A tryptophan in a surface loop is the landmark of this site on an SH3 domain-containing protein from Pseudomonas. With a proline, a tyrosine and a methionine, it forms a hydrophobic patch flanked by a lysine and an acidic stretch. All complexes described here were modelled, so both structures and binding outcomes are predictions rather than measurements.

Target sequence: MTRIVCGLFALLGWPWPAFAEDCAALDARAKAANWHNPWIGEVAGQDRAHFHSAPSAACRIHGKFIIPGDRVSIYSEYDGWSQIMYLAGDEEDAGVWVRSERLRVISRPDEGPRL

Starting minibinder: DDRKQMLVNLFFIVPNSFASGLMSKKDALILANEIIKEAGKVSPKLGRIFEKFKKEAIPEVEQ

Structure prediction before any mutation:
């Protein structure tokens, strides 16, 4: 009895990509799409904006965040996420993701001449 | 610092020009390396960040 069930589970027990999706693989796929000239964004709202290692809520980096009023350089967008560089102070971070809704774009230096 | 932001803006021109076919791989690598050198004078971490981006955007060797 049990052995027949184990055989079926072997076929259905295959690790599912969605459950085991690697944050590094998602990050690589998302950032390959399009880098743009950097914008300056400012953290909006009232709460911390958490850094993520990939554009997914499942990829939050524990203890890494910015607060309202902090400024970042935004250079990529993916599925409602912004990829940023945080260059303020001595601790520079780059290649991390923040929900786009948490950032207000305050400067796009290269947008004026694009007619 | 405005200097850091200017270097970021300047750096991103290179991989974007290469990806668009406006710059040869050889020229893109030369220019990127010069910008990385200048970025490293301002911030060693910024230089390392740009080096990583260069390797991802303008691969010198077969992957």
């Amino acid at each position: 009895m049990t052995r027949i069930v184990c055989g079926l589970f072997a076929l259905l027990g295959w690790p599912w990509p969605a459950f085991a999706e690697d944050c590094a693989a998602l990050d690589a796929r998302a950032k390959a799409a399009n880098w743009h000239n950097p914008w300056i964004g400012e953290v909006a709202g009232q709460d911390r904006a958490h850094f993520h290692s990939a554009p997914s809520a499942a990829c939050r980096i524990h203890g890494k965040f910015i607060i309202p009023g902090d400024r970042v350089s935004i250079y990529s967008e993916y599925d409602g996420w912004s990829q940023i560089m945080y260059l303020a102070g001595d601790e520079e971070d780059a290649g991390v993701w923040v929900r786009s809704e948490r950032l207000r774009v305050i400067s796009r230096p290269d947008e004026g001449p694009r007619l | 610092d405005d200097r850091k932001q200017m270097l970021v803006n300047l750096f991103f021109i290179v991989p974007n020009s290469f990806a668009s076919g406006l710059m040869s791989k050889k020229d893109a690598l030369i220019l990127a390396n010069e910008i990385i050198k200048e970025a490293g004078k301002v911030s060693p971490k910024l230089g390392r960040i740009f080096e990583k981006f260069k390797k991802e955007a303008i691969p010198e060797v077969e992957q």

The 63-residue binder faced the site with its first and third helices. Each variant introduced binder mutations into the baseline, the best design up to that point, and was compared with it.

## Variant 1: F50D+F53L

In binder helix 3, Phe50 grazed target Met85, while Phe53 rested on target Trp35, Tyr75 and Met85. The predicted effect was negative. No reliable pose emerged, perhaps because both rings had supported the hydrophobic interface.

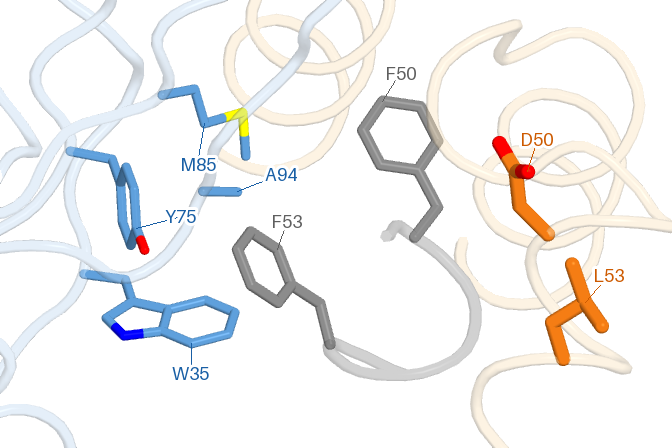
F50D+F53L laid onto the baseline pose, with old side chains gray, new ones orange, and target Trp35, Tyr75 and Met85 blue. Throughout, dashed lines are the polar contacts of just the one model drawn; only those that persist from model to model count as bonds in the text.

## Variant 2: F12Y+I13F

In binder helix 1, Phe12 lay against target Trp35, Pro38, Tyr75 and Met85, whereas Ile13 had no lasting contact. The modelled interaction got weaker, and the binder could not be placed confidently. Burying a hydroxyl may have been costly, though I13F could also have contributed.

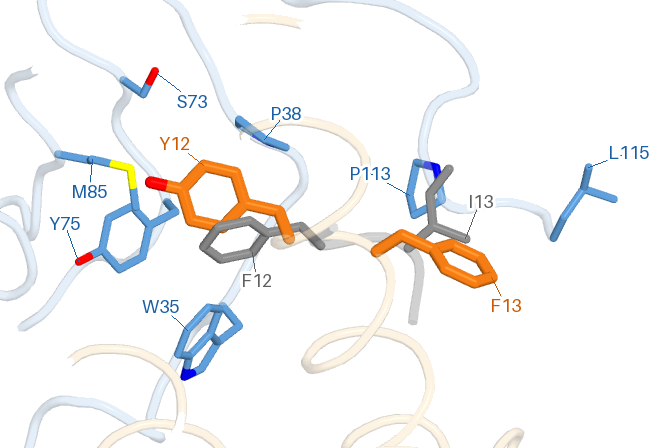
F12Y+I13F with target Trp35, Pro38, Tyr75 and Met85.

## Variant 3: K45R+A57R

Binder Lys45 touched target Glu92, and binder Ala57 touched target Trp35. The predicted effect was strongly positive, and this became the baseline. Arg45 hydrogen-bonded to the target's Glu92 backbone and formed a salt bridge with its Asp93. Arg57 stayed against Trp35 while bonding to the backbone of target Ala32 and Ala33. Arginine's reach and multiple hydrogen-bond donors plausibly suited both spots.

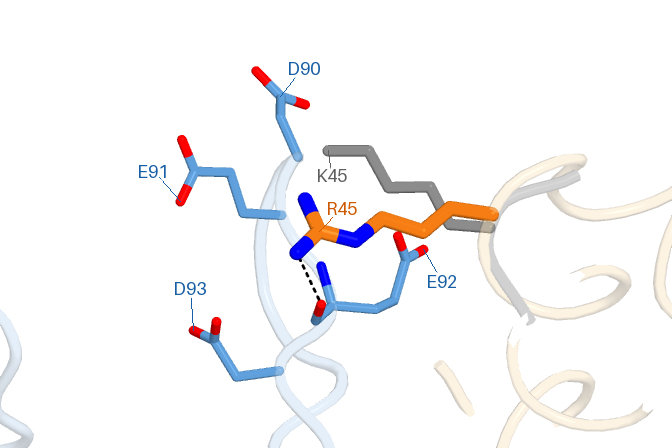
K45R beside target Asp90, Glu91, Glu92 and Asp93.

## Variant 4: V8L+L46M

Binder Val8 sat against target Pro38 and Met85, and binder Leu46 brushed target Met85 and Leu87. The modelled interaction became much weaker. Leu8 kept the same partners and Met46 only skimmed Leu87, but contacts with target Trp35 were lost elsewhere. The longer side chains may have shifted the helices.

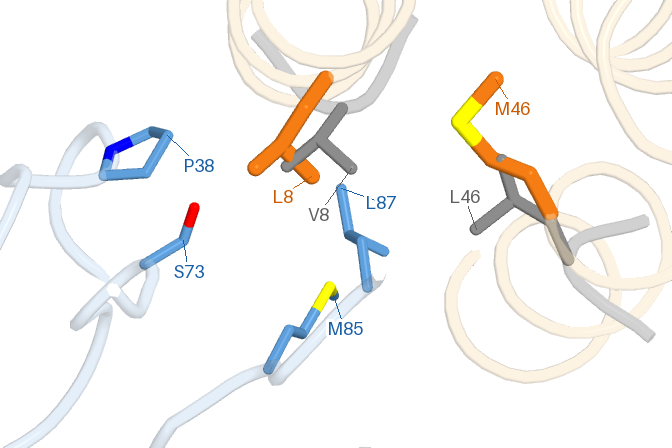
V8L+L46M near target Pro38, Met85 and Leu87.

## Variant 5: S43D+F53N

Ser43, in a binder loop, hydrogen-bonded to target Glu92, and binder Phe53 covered the hydrophobic patch. A large negative effect was predicted, with no dependable pose. Charge repulsion and lost aromatic packing were both plausible causes.

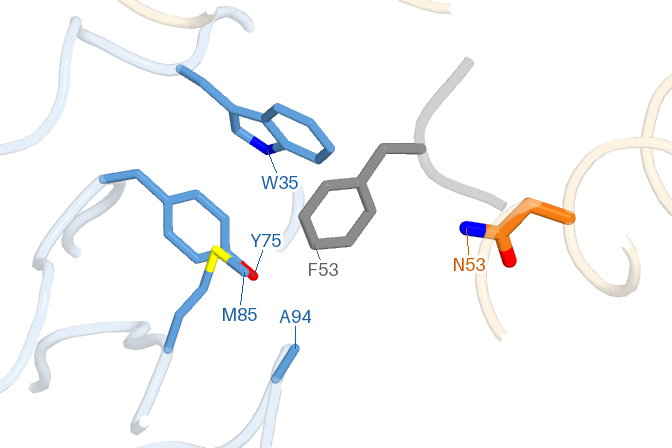
F53N laid onto the baseline pose, with target Trp35, Tyr75 and Met85.

## Variant 6: I13P+S20K

In binder helix 1, Ile13 now grazed target Asn37, and Ser20 had no regular partner. The modelled interaction grew much stronger, so both mutations were carried forward. Pro13 settled against Asn37, Lys20 brushed target Glu111, and binder Lys4 and Val8 gained contacts. Proline often bends a helix, which may have improved the fit, although its contribution was not isolated.

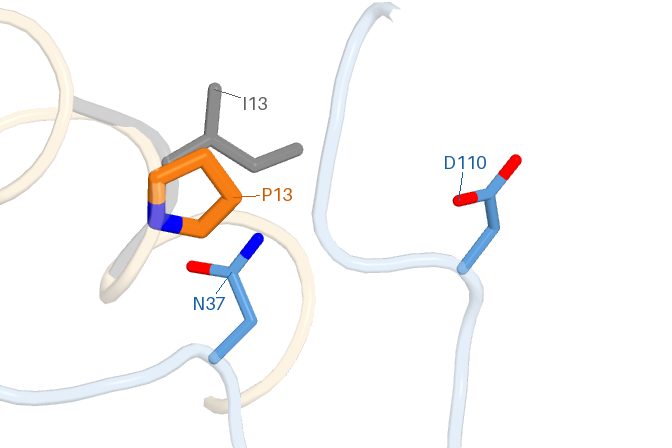
I13P with target Asn37 and Asp110.

## Variant 7: R45W+I49N

Binder Arg45 contacted target Glu91 and Glu92, and binder Ile49 lay along target Glu92, Asp93 and Ala94. The predicted effect was about neutral, and the baseline stayed. Trp45 kept the Glu92 backbone bond and spread onto target Met85 and Leu87, while Asn49 retained only Ala94. Gains at one position may have offset losses at the other.

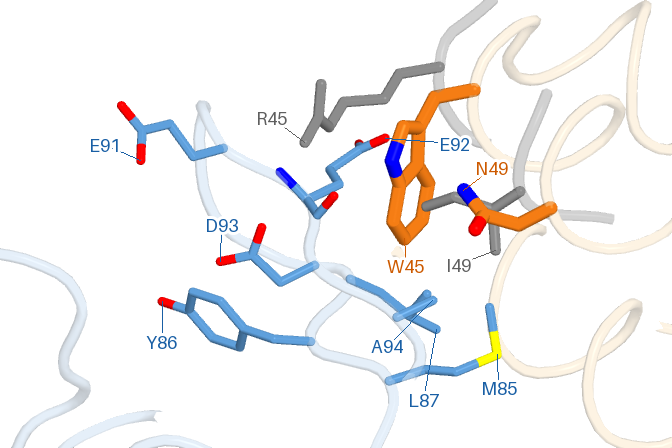
R45W+I49N with target Met85, Leu87, Glu92 and Ala94.

## Variant 8: F53I+E56R

Binder Phe53 spanned target Trp35, Tyr75, Met85 and Ala94, and binder Glu56 formed a salt bridge with target Lys31. The modelled interaction weakened. Ile53 reached only Trp35, and Arg56 put a positive charge beside Lys31; either could explain the decline.

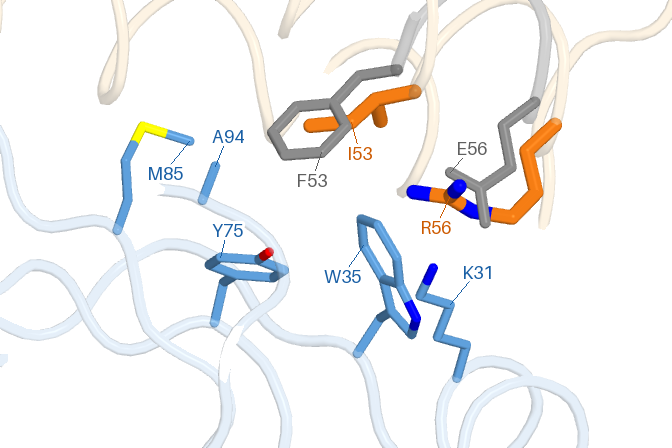
F53I+E56R with target Lys31, Trp35, Tyr75 and Met85.

## Variant 9: F50D

Binder Phe50, in only light contact with target Met85, was now mutated alone. The predicted effect was strongly negative, and no reliable pose was found. So slight a contact hardly explains this, suggesting that the ring supported the binder's own fold or that its surroundings could not accommodate a charge.

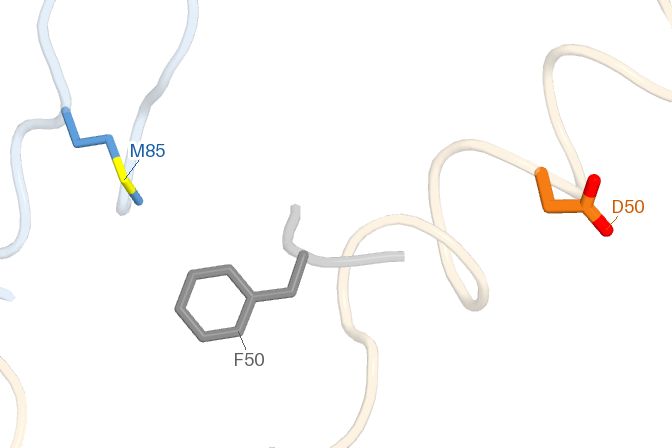
F50D laid onto the baseline pose, beside target Met85.

## Variant 10: N9I+R45K

Binder Asn9 skimmed target Pro38, while binder Arg45 engaged target Glu91 and Glu92. The result was a weaker modelled interaction. Ile9 met target Pro109, and Lys45 kept Glu91 but moved its backbone bond to target Gly89. Losing the hold on Glu92 may have mattered.

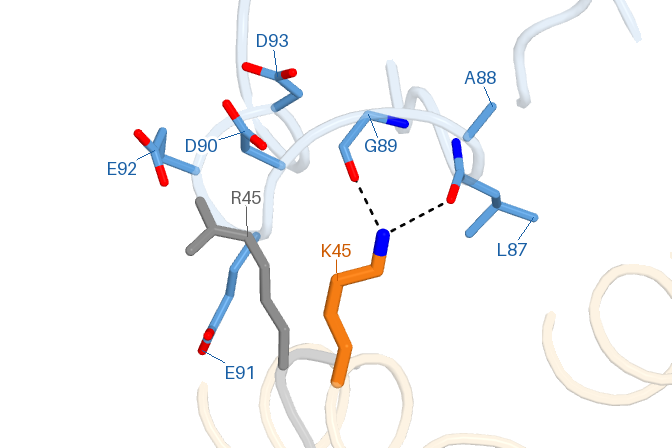
R45K near target Gly89, Glu91 and Glu92.

## Variant 11: P13Y+I49K

Binder Pro13 rested on target Asn37, and binder Ile49 on target Glu92, Asp93 and Ala94. The pair had a large negative predicted effect. Lys49 bonded to the backbone of target Tyr86, Gly89 and Asp90, but Tyr13 found no lasting partner and binder Lys4 lost its backbone bonds. The new contacts apparently failed to repay those losses.

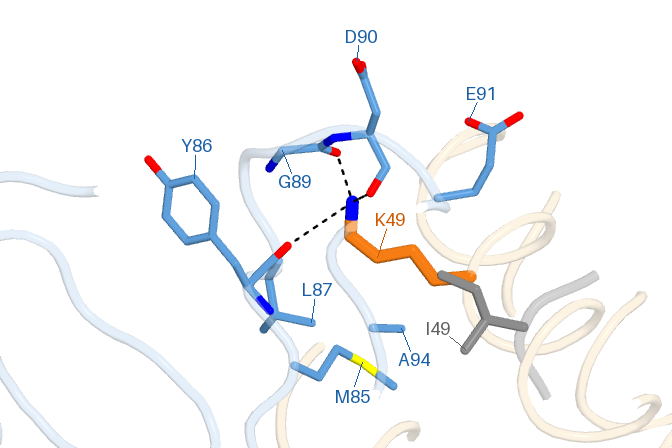
I49K with target Tyr86, Gly89 and Asp90.

## Variant 12: F12L+R57F

Binder Phe12 occupied the hydrophobic patch, and binder Arg57 lay on target Trp35 while bonding to the nearby backbone. The modelled interaction got far weaker. Leu12 kept the same partners with a smaller side chain, and Phe57 touched target Lys31 and Trp35 without hydrogen bonding. Both changes could have loosened the fit.

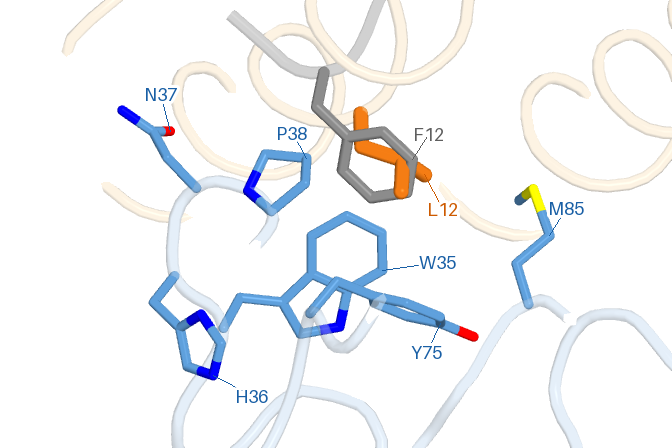
F12L among target Trp35, Pro38, Tyr75 and Met85.

## Variant 13: D27I

Asp27, in binder helix 2, made no persistent target contact. The predicted effect was positive, and D27I joined the baseline. Ile27 had no target partner either, though binder Asn16 gained contact with target His36, as did binder Phe50 with target Met85. The benefit was presumably indirect, perhaps through helix packing.

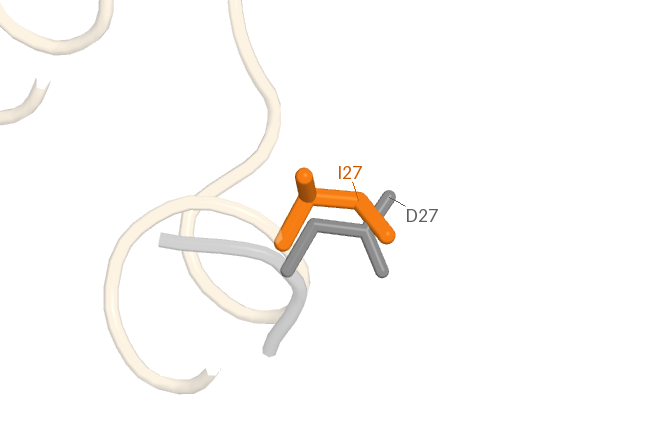
D27I, with no target residue close enough to draw.

## Variant 14: S43H

Binder Ser43 still hydrogen-bonded to target Glu92. Replacing it made the modelled interaction weaker. His43 had no stable contact, and binder Arg45 and Ile49 lost their packing against Glu92, suggesting that the small hydroxyl had positioned that glutamate.

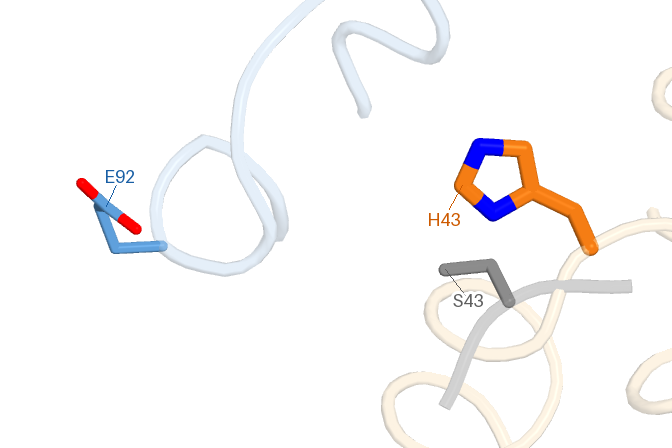
S43H beside target Glu92.

## Variant 15: Q5I+R45E

Binder Gln5 hydrogen-bonded to target Ser73 and touched target Leu87, while binder Arg45 now formed a salt bridge with target Glu91. The predicted effect was sharply negative. Ile5 merely brushed Leu87, and Glu45 faced the like charge of target Glu92. Lost polar bonds and repulsion probably combined.

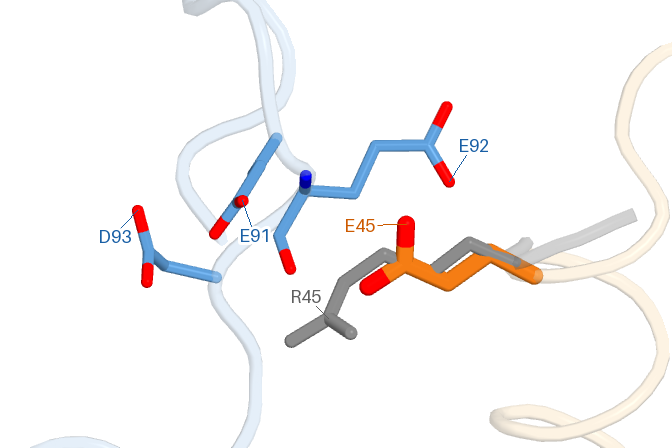
R45E with target Glu91, Glu92 and Asp93.

## Variant 16: R57L

In this baseline, binder Arg57 lay on target Trp35 and bonded to the backbone of target Lys31. The single mutation left the modelled interaction much weaker. Leu57 still touched Trp35 but could not make the bond, implying that hydrophobic contact alone was insufficient here.

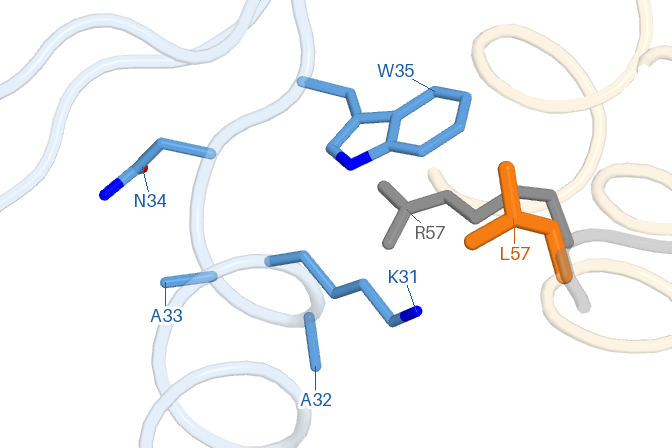
R57L with target Lys31 through Trp35.

## Variant 17: R45K+R57Y

Binder Arg45 held target Glu91 and Glu92, and binder Arg57 held target Lys31 and Trp35. Replacing both had a strongly negative predicted effect. Lys45 only grazed the acidic stretch, while Tyr57 kept Trp35 without the backbone bond. Neither seemed to reproduce arginine's bonding geometry.

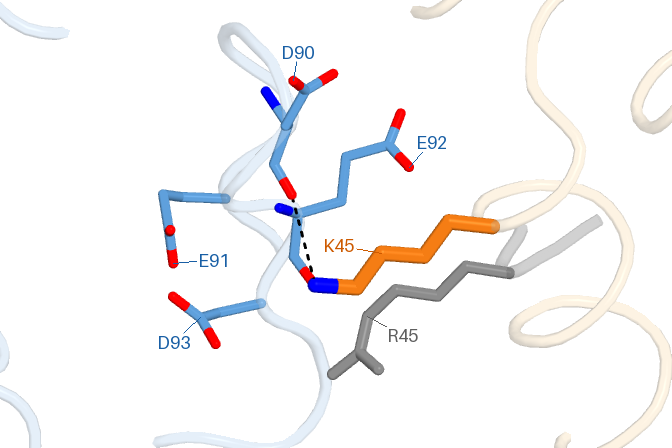
R45K alongside target Asp90 through Asp93.

## Variant 18: R45K+I49F

Binder Arg45 paired with target Glu91, and binder Ile49 touched target Glu92 and Ala94. The modelled interaction weakened greatly. Phe49 added contacts with target Met85 and Asp93, but Lys45 lacked the salt bridge and binder Asn16 left target His36. The bulkier ring may have tilted the binder, though the mutations' effects could not be separated.

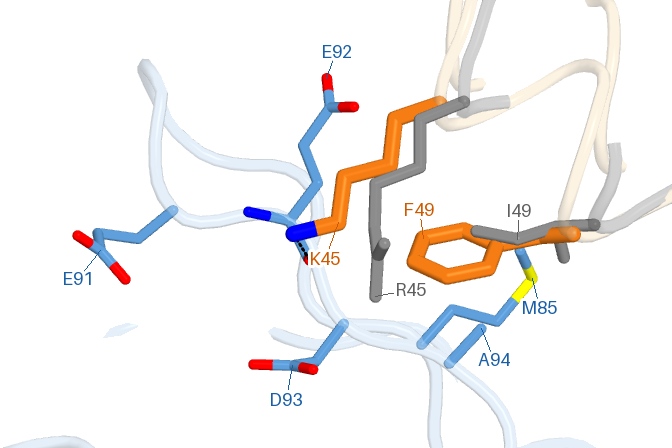
R45K+I49F with target Met85, Glu91, Glu92 and Ala94.

## What the predictions favored

The best design was variant 13, carrying I13P+S20K+D27I+K45R+A57R. Its interface was confidently modelled, and its predicted interaction was much stronger than the starting design's.

Final sequence: DDRKQMLVNLFFPVPNSFAKGLMSKKIALILANEIIKEAGKVSPRLGRIFEKFKKERIPEVEQ

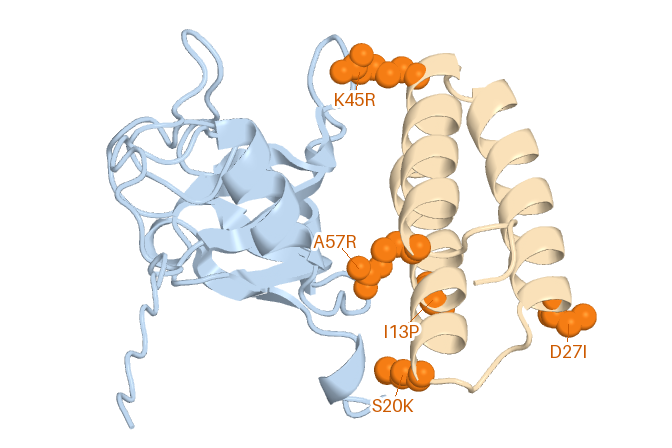
The final complex, with the target pale blue, the binder pale orange and side chains that differ from the start as orange spheres.

The predictions favored phenylalanine at binder positions 12 and 53 over the patch around target Trp35, supported by a compact Val8 and by Phe50. At position 57 they favored arginine, which combined Trp35 packing with hydrogen bonding to the target backbone. Along helix 1, binder Gln5 met target Ser73, while binder Pro13 and Asn16 fitted the loop around target Asn37.

Facing the acidic stretch, the preferred binder residues were Lys4, Ser43, Arg45 and Ile49, although Trp45 with Asn49 did about as well. Single mutations argued against aspartate at 50, histidine at 43 and leucine at 57. With less certainty, paired mutations argued against smaller side chains at 53, extra bulk at 8 or 49, lysine at 45, and like charges beside target Glu92 or Lys31.